Scientist: The target is an E2 ubiquitin-conjugating enzyme from Mesangiospermae.

Target sequence: MVKNTIDYLCKHPVDGFSAGLVDEKNIFEWNVTIIGPPDTLYEGGFFNAIMSFPQNYPNSPPTVRFTSDMWHPNVYSDGRVCISILHPPGDDPSGYELASERWTPVHTVESIMLSIISMLSGPNDESPANVEAAKEWREKRDEFKKKVSRCVRKSQEML

Starting binder: MSENRRRIEKIASLLEALFYRKQREVEKHERGDGGNPEEFMEYLRKILRLIEFVFRKLLEAIRKQ

The predicted pose of the binder on its target:
């Protein structure tokens, strides 16, 4: 399953990202590069991230962690992406709250990547992973833009 | 597998993705589904500059191999 997906993605161009293995011997660790969406502050960026697949995938979601500098309300300071489809089922005490927004096994690598690209296009500052970035997004948009511009430039230089 | 070979493969993949993105926008414009002509030309200038930048990075990586 995971090996066939990486083989497919290497042969079929996908708008917005590229994918490869970190190590040929471990198909459960992928290096993905996200191309900053057009008409966003991230435009022109080439942001590297590690996608890690758990042993029970697809019952549990993979994790995604940016290794490039990233300034975004929904990305922790250590690079981990915090969006609802990457949240495991069953951690909610009620069991029903926001179930439609959490991980289900029908999600694919492509749907995950599209969700991350959507996140870059529209930050959610109501439940931030990075409180300082969320505050800048709301209150100091010019400072936010400057930090993102630096991230974009760094991602290009590291290419 | 050397680190530089993986870098070359990654940059080549990104270049291919950018050409694909450009081609899709050209096809949309030819069908009349894209934005106005001025927005399309601005997009073309931006995407072609980005393609040129990535191509230069690819050549740099090949030169070190």
């Amino acid at each position: 399953m995971v090996k066939n997906t990486i083989d497919y993605l290497c042969k079929h161009p996908v708008d917005g990202f590229s994918a490869g293995l970190v190590d040929e011997k471990n198909i459960f660790e992928w290096n993905v590069t996200i191309i900053g969406p057009p008409d966003t502050l991230y435009e022109g960026g080439f942001f590297n991230a590690i996608m890690s697949f758990p042993q029970n995938y697809p019952n549990s979601p993979p994790t995604v962690r940016f290794t490039s500098d990233m300034w975004h309300p929904n990305v922790y300071s250590d690079g981990r992406v915090c969006i609802s489809i990457l949240h495991p089922p069953g951690d909610d005490p009620s069991g029903y709250e926001l179930a439609s927004e959490r991980w289900t096994p029908v999600h694919t690598v492509e749907s995950i990547m599209l969700s991350i690209i959507s996140m870059l296009s529209g930050p959610n500052d109501e439940s931030p992973a990075n409180v300082e970035a969320a505050k800048e997004w709301r209150e100091k948009r010019d400072e936010f833009k400057k930090k993102v511009s630096r991230c974009v430039r760094k991602s290009q230089e590291m290419l | 597998m050397s680190e530089n070979r993986r870098r070359i493969e990654k940059i080549a993949s990104l270049l291919e993705a950018l050409f694909y993105r450009k081609q899709r926008e050209v096809e949309k414009h030819e069908r009349g589904d894209g934005g106005n002509p001025e927005e399309f030309m601005e997009y073309l200038r931006k995407i072609l500059r980005l393609i040129e930048f990535v191509f230069r990075k690819l050549l740099e990586a090949i030169r070190k191999q």

Colleague: All structures and binding effects here are computed, and confirming them would take experiments.

Scientist: What does the change L59A do in the binder's second helix?

Colleague: Predicted affinity is about the same. Neither leucine nor alanine makes steady contact with the target here. The starting design remains the baseline, the best so far, on which each trial builds.

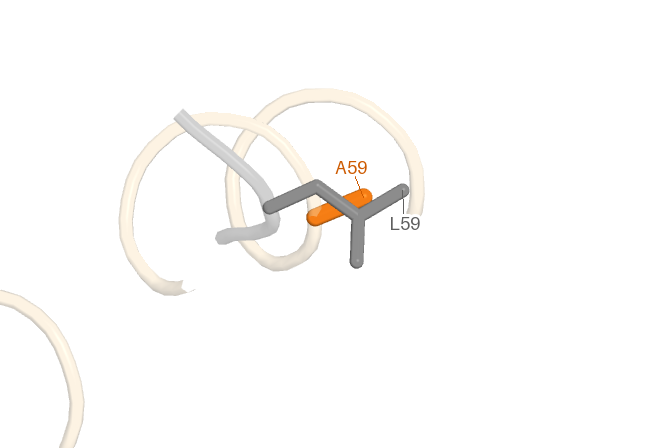
L59A, with no target residue near enough to draw; close-ups show old side chains in gray, new ones in orange and target residues in blue. Here and below, any dashes link polar atoms that lie close in one sampled model; a bond that most other predictions lack is treated as absent in the text.

Scientist: What about R6I+E16Q+K57R?

Colleague: That is a predicted loss, so the baseline stays. Binder positions 6 and 16, in the first helix, lose their faint contacts. Arg57 keeps lysine's packing against target Leu159 and adds hydrogen bonds to the backbone of Glu157 and Leu159, so the contacts don't readily explain the loss.

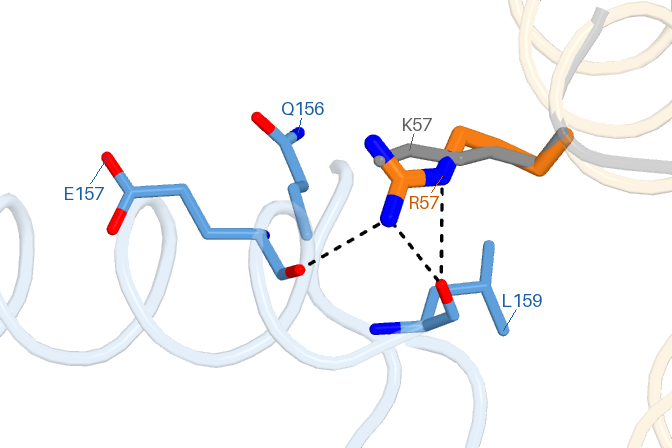
K57R beside target Gln156, Glu157 and Leu159.

Scientist: And L18V+F53L+V54F?

Colleague: It is predicted to bind far more weakly, with no reliable placement on the target. All three original residues rest against target Phe46. Resizing them together may spoil that hydrophobic fit.

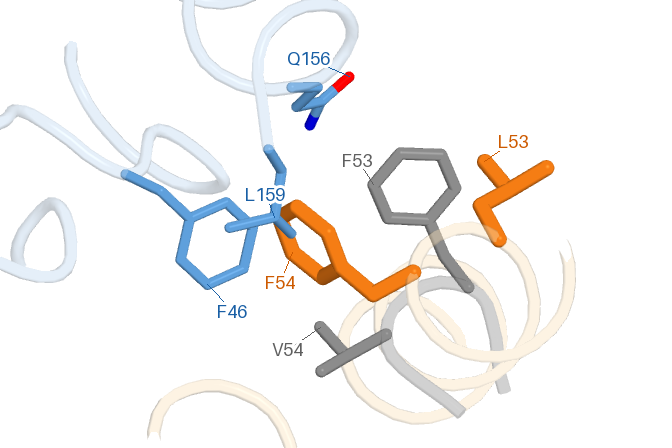
F53L and V54F overlaid on the baseline pose, with target Phe46, Gln156 and Leu159.

Scientist: How does K10R+Y43R+K46R fare?

Colleague: Predicted affinity rises, and this becomes the baseline. Binder Arg46 keeps lysine's salt bridge to target Glu43 and adds one to Asp39, which Arg43 also grazes. Arg10 touches the target only lightly. Elsewhere, binder Arg21 gains a hydrogen bond to target Gly36's backbone, while binder Ile11 and Tyr20 lose packing on Leu159 and Pro13, respectively. Arginine's broad charged tip plausibly suits the acidic loop, though no change is tested alone.

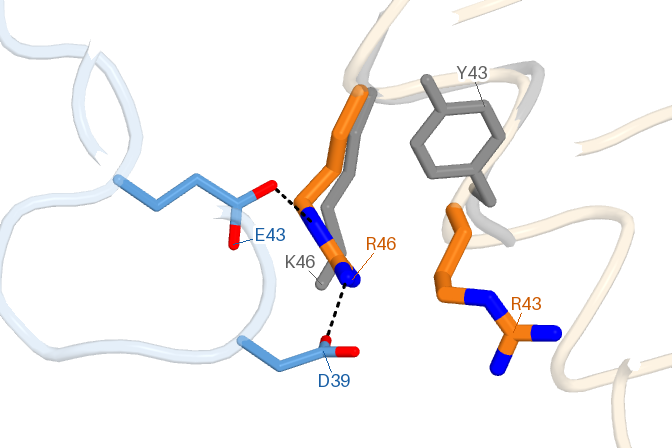
K46R and Y43R with target Asp39 and Glu43.

Scientist: What happens with Y20E+R21I+R46F?

Colleague: Predicted affinity falls sharply, and no dependable pose emerges. Hydrophobic replacements cannot make binder Arg21's salt bridge to target Asp15, or Arg46's to Asp39 and Glu43. Binder Glu20 might also repel Asp15.

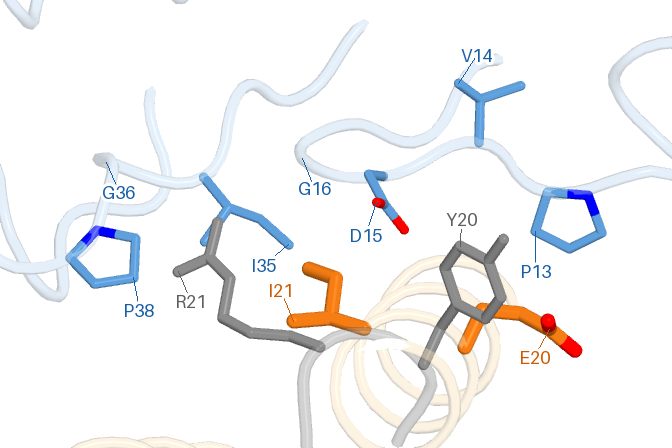
R21I and Y20E near target Pro13, Asp15 and Gly36.

Scientist: And R10L+R21H+K57A?

Colleague: A large predicted loss, with the binding position uncertain. Histidine is shorter than arginine and mostly uncharged, so it probably pairs poorly with target Asp15. The trial also removes Arg10's light contacts and the lysine that lies against target Leu159.

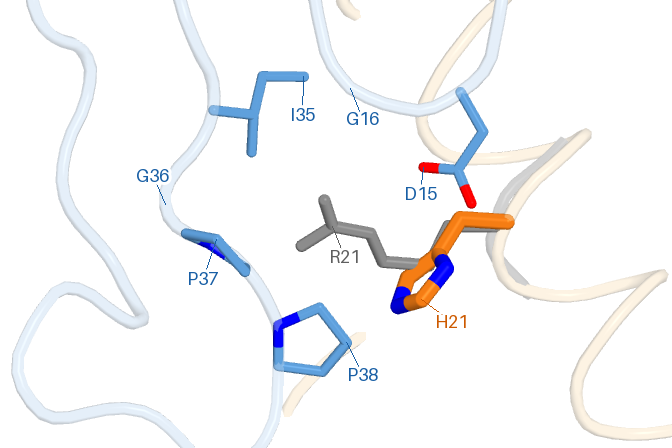
R21H overlaid on the baseline pose, with target Asp15 and Gly36.

Scientist: What does R21N do alone?

Colleague: It is predicted to bind much worse. Asparagine still touches target Asp15, but loses the salt bridge and the hydrogen bond to Gly36. Binder Leu18 and Leu50 also come away from target Phe46. This suggests that arginine's charge and reach help seat the wider interface.

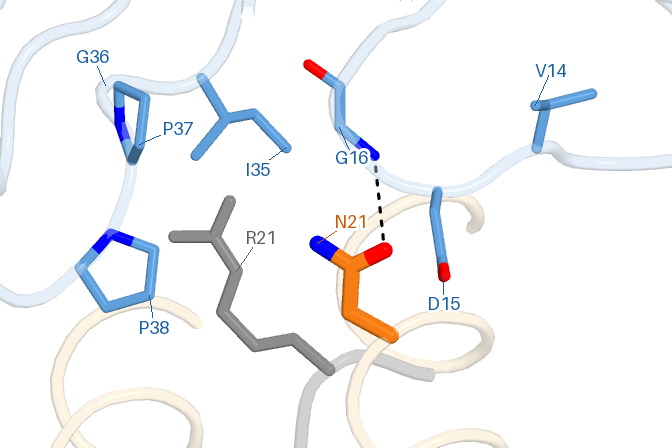
R21N with target Asp15, Ile35 and Gly36.

Scientist: How about R7V+L18V+F53M?

Colleague: Predicted affinity falls steeply, leaving no trustworthy pose. Valine's side chain cannot supply Arg7's hydrogen bond to target Leu159's backbone, and the other changes alter the packing around target Ile35 and Phe46. L18V also featured in an earlier large loss, but never appears alone.

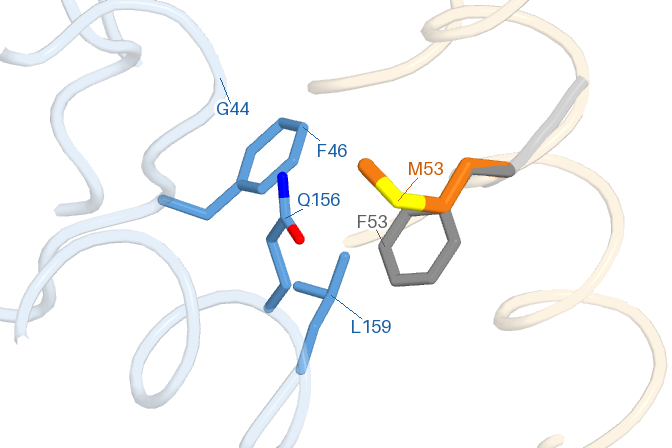
F53M overlaid on the baseline pose, with target Phe46, Gln156 and Leu159.

Scientist: And R46N?

Colleague: It is predicted to bind more weakly. Asparagine offers a hydrogen bond to target Glu43 in place of salt bridges to Asp39 and Glu43. A short, neutral side chain seems a poorer match for this acidic loop.

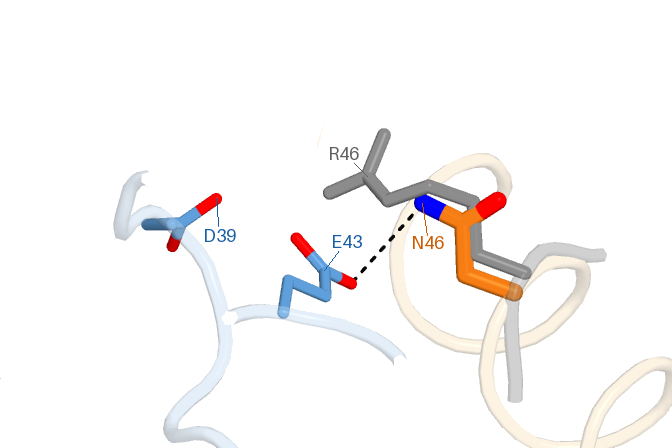
R46N with target Asp39 and Glu43.

Scientist: What comes of Y20V?

Colleague: A predicted gain, which is carried forward. Tyrosine packs against target Asp15, whereas valine nestles against Pro13, Val14 and Asp15. The compact side chain apparently fits this loop better, even though binder Arg24 loses its salt bridge to Asp15.

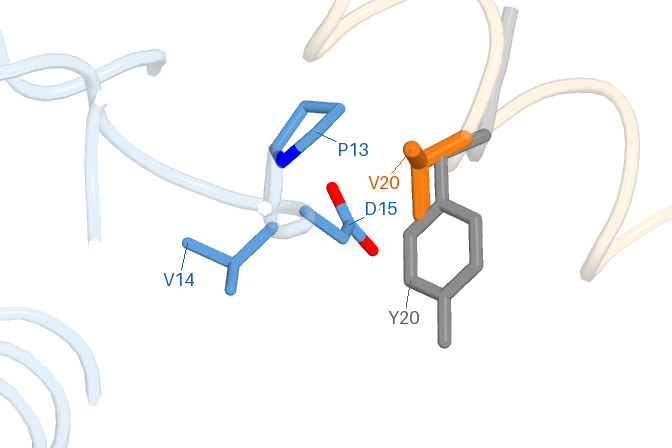
Y20V with target Pro13, Val14 and Asp15.

Scientist: What about R6K+R21K+K57G?

Colleague: That variant is predicted to bind far worse and has no convincing pose. Binder position 6 has no steady contact to lose. Lys21 keeps the charge but may not engage target Asp15 and Gly36 together as arginine does. Gly57 removes the side chain against target Leu159 and could loosen the helix.

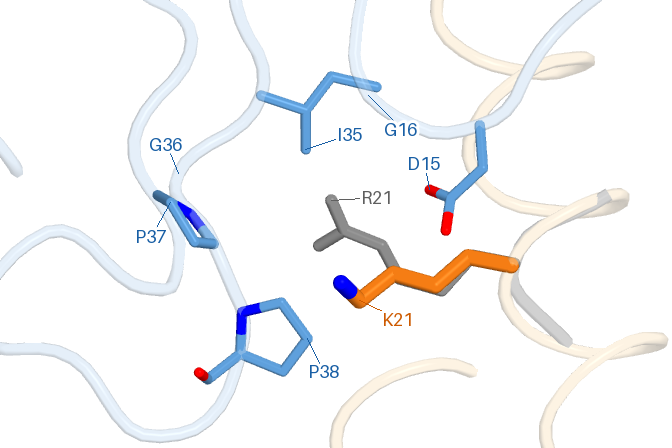
R21K overlaid on the baseline pose, with target Asp15 and Gly36.

Scientist: And R5Y+R21L+K57R?

Colleague: The predicted loss is large. Binder position 5 stays clear of the target, and Arg57 trades packing on target Leu159 for a hydrogen bond to its backbone. Leu21 retains only the contact with target Pro38, which is the likeliest cause. Binder Arg24 regains its salt bridge and Leu14 reaches target Leu159, evidently without compensating.

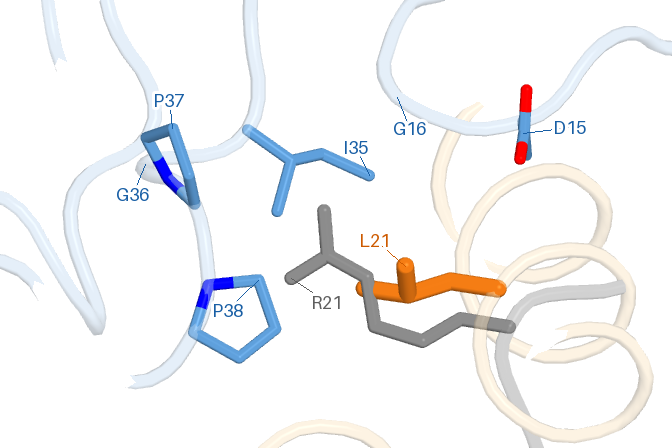
R21L with target Asp15, Gly36 and Pro38.

Scientist: How does L14Y+A17G+L50V turn out?

Colleague: Predicted affinity falls a long way, and the pose is unresolved. Binder Leu14 sits against target Thr33, Ile35 and Phe46, where tyrosine may be too bulky. Val50 may fall short of leucine's contacts with target Gly44 and Phe46, and Gly17 could destabilize the first helix.

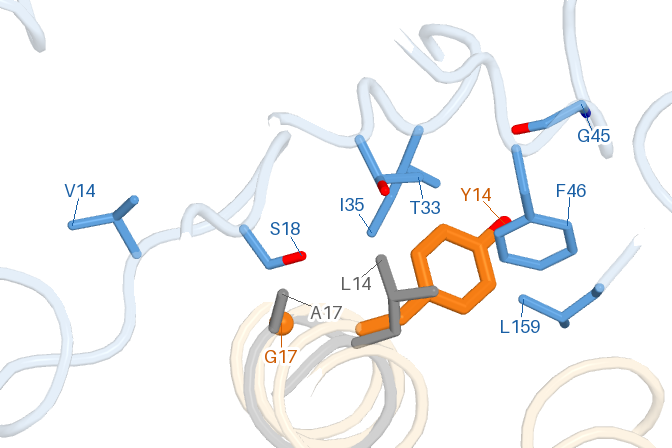
L14Y and A17G overlaid on the baseline pose, with target Thr33, Ile35 and Phe46.

Scientist: What about R7F+E16I+F53I?

Colleague: It is predicted to bind much more weakly. Phe7 packs against target Leu159, as binder Ile11 now does, but loses arginine's hydrogen bond. Ile16 keeps the contact with target Pro13. Ile53 only skims target Phe46 and Gln156 and leaves Leu159. Either the lost bond or the looser packing could matter.

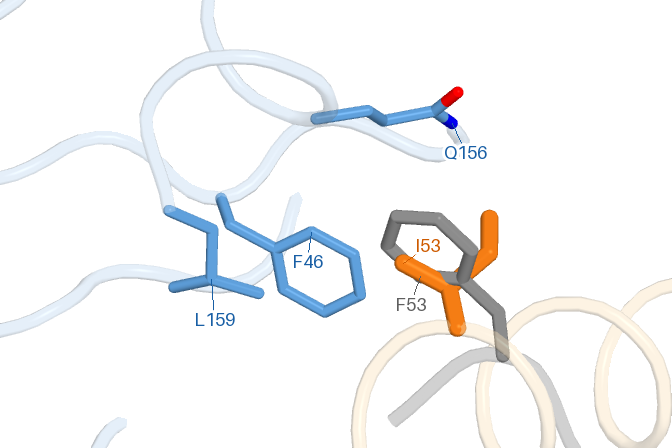
F53I with target Phe46, Gln156 and Leu159.

Scientist: And R10K+V20I+R21Q?

Colleague: Predicted affinity falls. Lys10 remains a marginal contact, Ile20 loses target Pro13 and Val14, and Gln21 keeps only target Pro38. Binder Arg24 pairs with Asp15 again, but that seemingly cannot replace what Val20 and Arg21 provide.

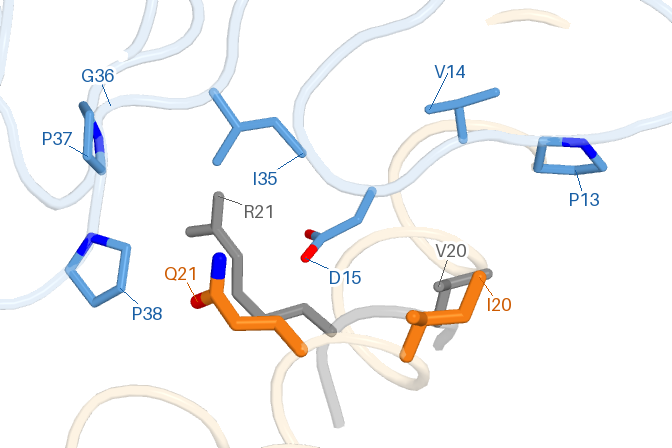
R21Q and V20I near target Pro13, Asp15 and Pro38.

Scientist: What does A17M do?

Colleague: It brings a large predicted loss. Alanine only brushes the target, while methionine presses against Asp15, Gly16, Phe17 and Ile35. Binder Arg24 regains its salt bridge, but Leu14 and Leu18 lose target Phe46, and Val20 loses target Val14. The extra bulk probably wedges the helix away, so adding contacts at one position can cost others.

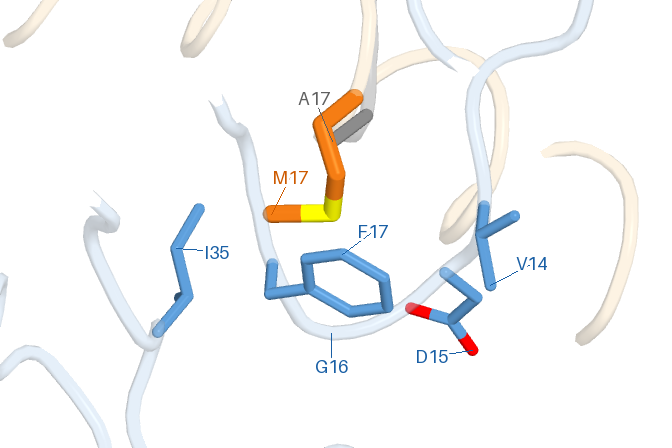
A17M with target Asp15, Gly16, Phe17 and Ile35.

Scientist: And E16A+R24K+F53L?

Colleague: This is predicted to bind more tightly and becomes the baseline. Ala16 keeps the contact with target Pro13, and Lys24 adds a salt bridge to target Asp15. Leu53 retains target Gln156 but gives up Phe46 and Leu159, while binder Lys57 gains a hydrogen bond to Glu157's backbone. Removing a negative charge near Asp15 and adding a salt bridge may help, but the changes aren't separated. F53L's earlier loss may therefore owe more to the changes that accompanied it.

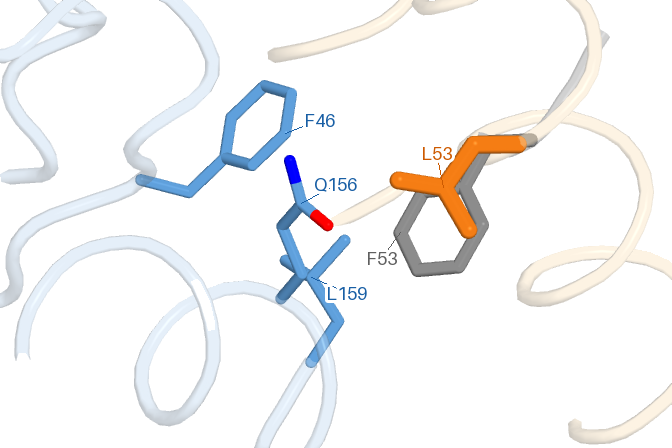
F53L with target Phe46, Gln156 and Leu159.

Scientist: Which design is best overall?

Colleague: That one, which is predicted to bind far better than the start. It carries K10R+E16A+Y20V+R24K+Y43R+K46R+F53L.

Final binder: MSENRRRIERIASLLAALFVRKQKEVEKHERGDGGNPEEFMERLRRILRLIELVFRKLLEAIRKQ

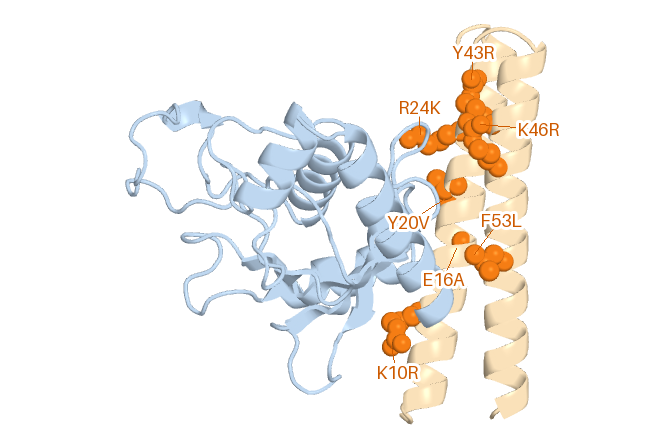
The final complex, with the target pale blue, the binder pale orange and side chains that differ from the start as orange spheres.

Scientist: So what does this target want from a binder?

Colleague: The predictions favor a hydrophobic center flanked by positive charges. Binder Leu14, Leu18, Leu50 and Val54 cover target Phe46, with the first two also meeting Ile35. Binder Arg21 pairs with target Asp15 and bonds to Gly36's backbone, and Lys24 joins it at Asp15. Binder Arg46 bridges target Asp39 and Glu43, while Arg7 and Lys57 hold the target's C-terminal end.

Against the target's Pro13 to Asp15 loop, the predictions favor compact side chains, with valine at binder position 20 and alanine at 17. Position 53 can accommodate phenylalanine or leucine. Avoid replacing Arg21, putting a short neutral residue at 46 or adding bulk at 17. Resizing the leucines and valine around target Phe46 also looks risky, though that evidence comes only from combined changes.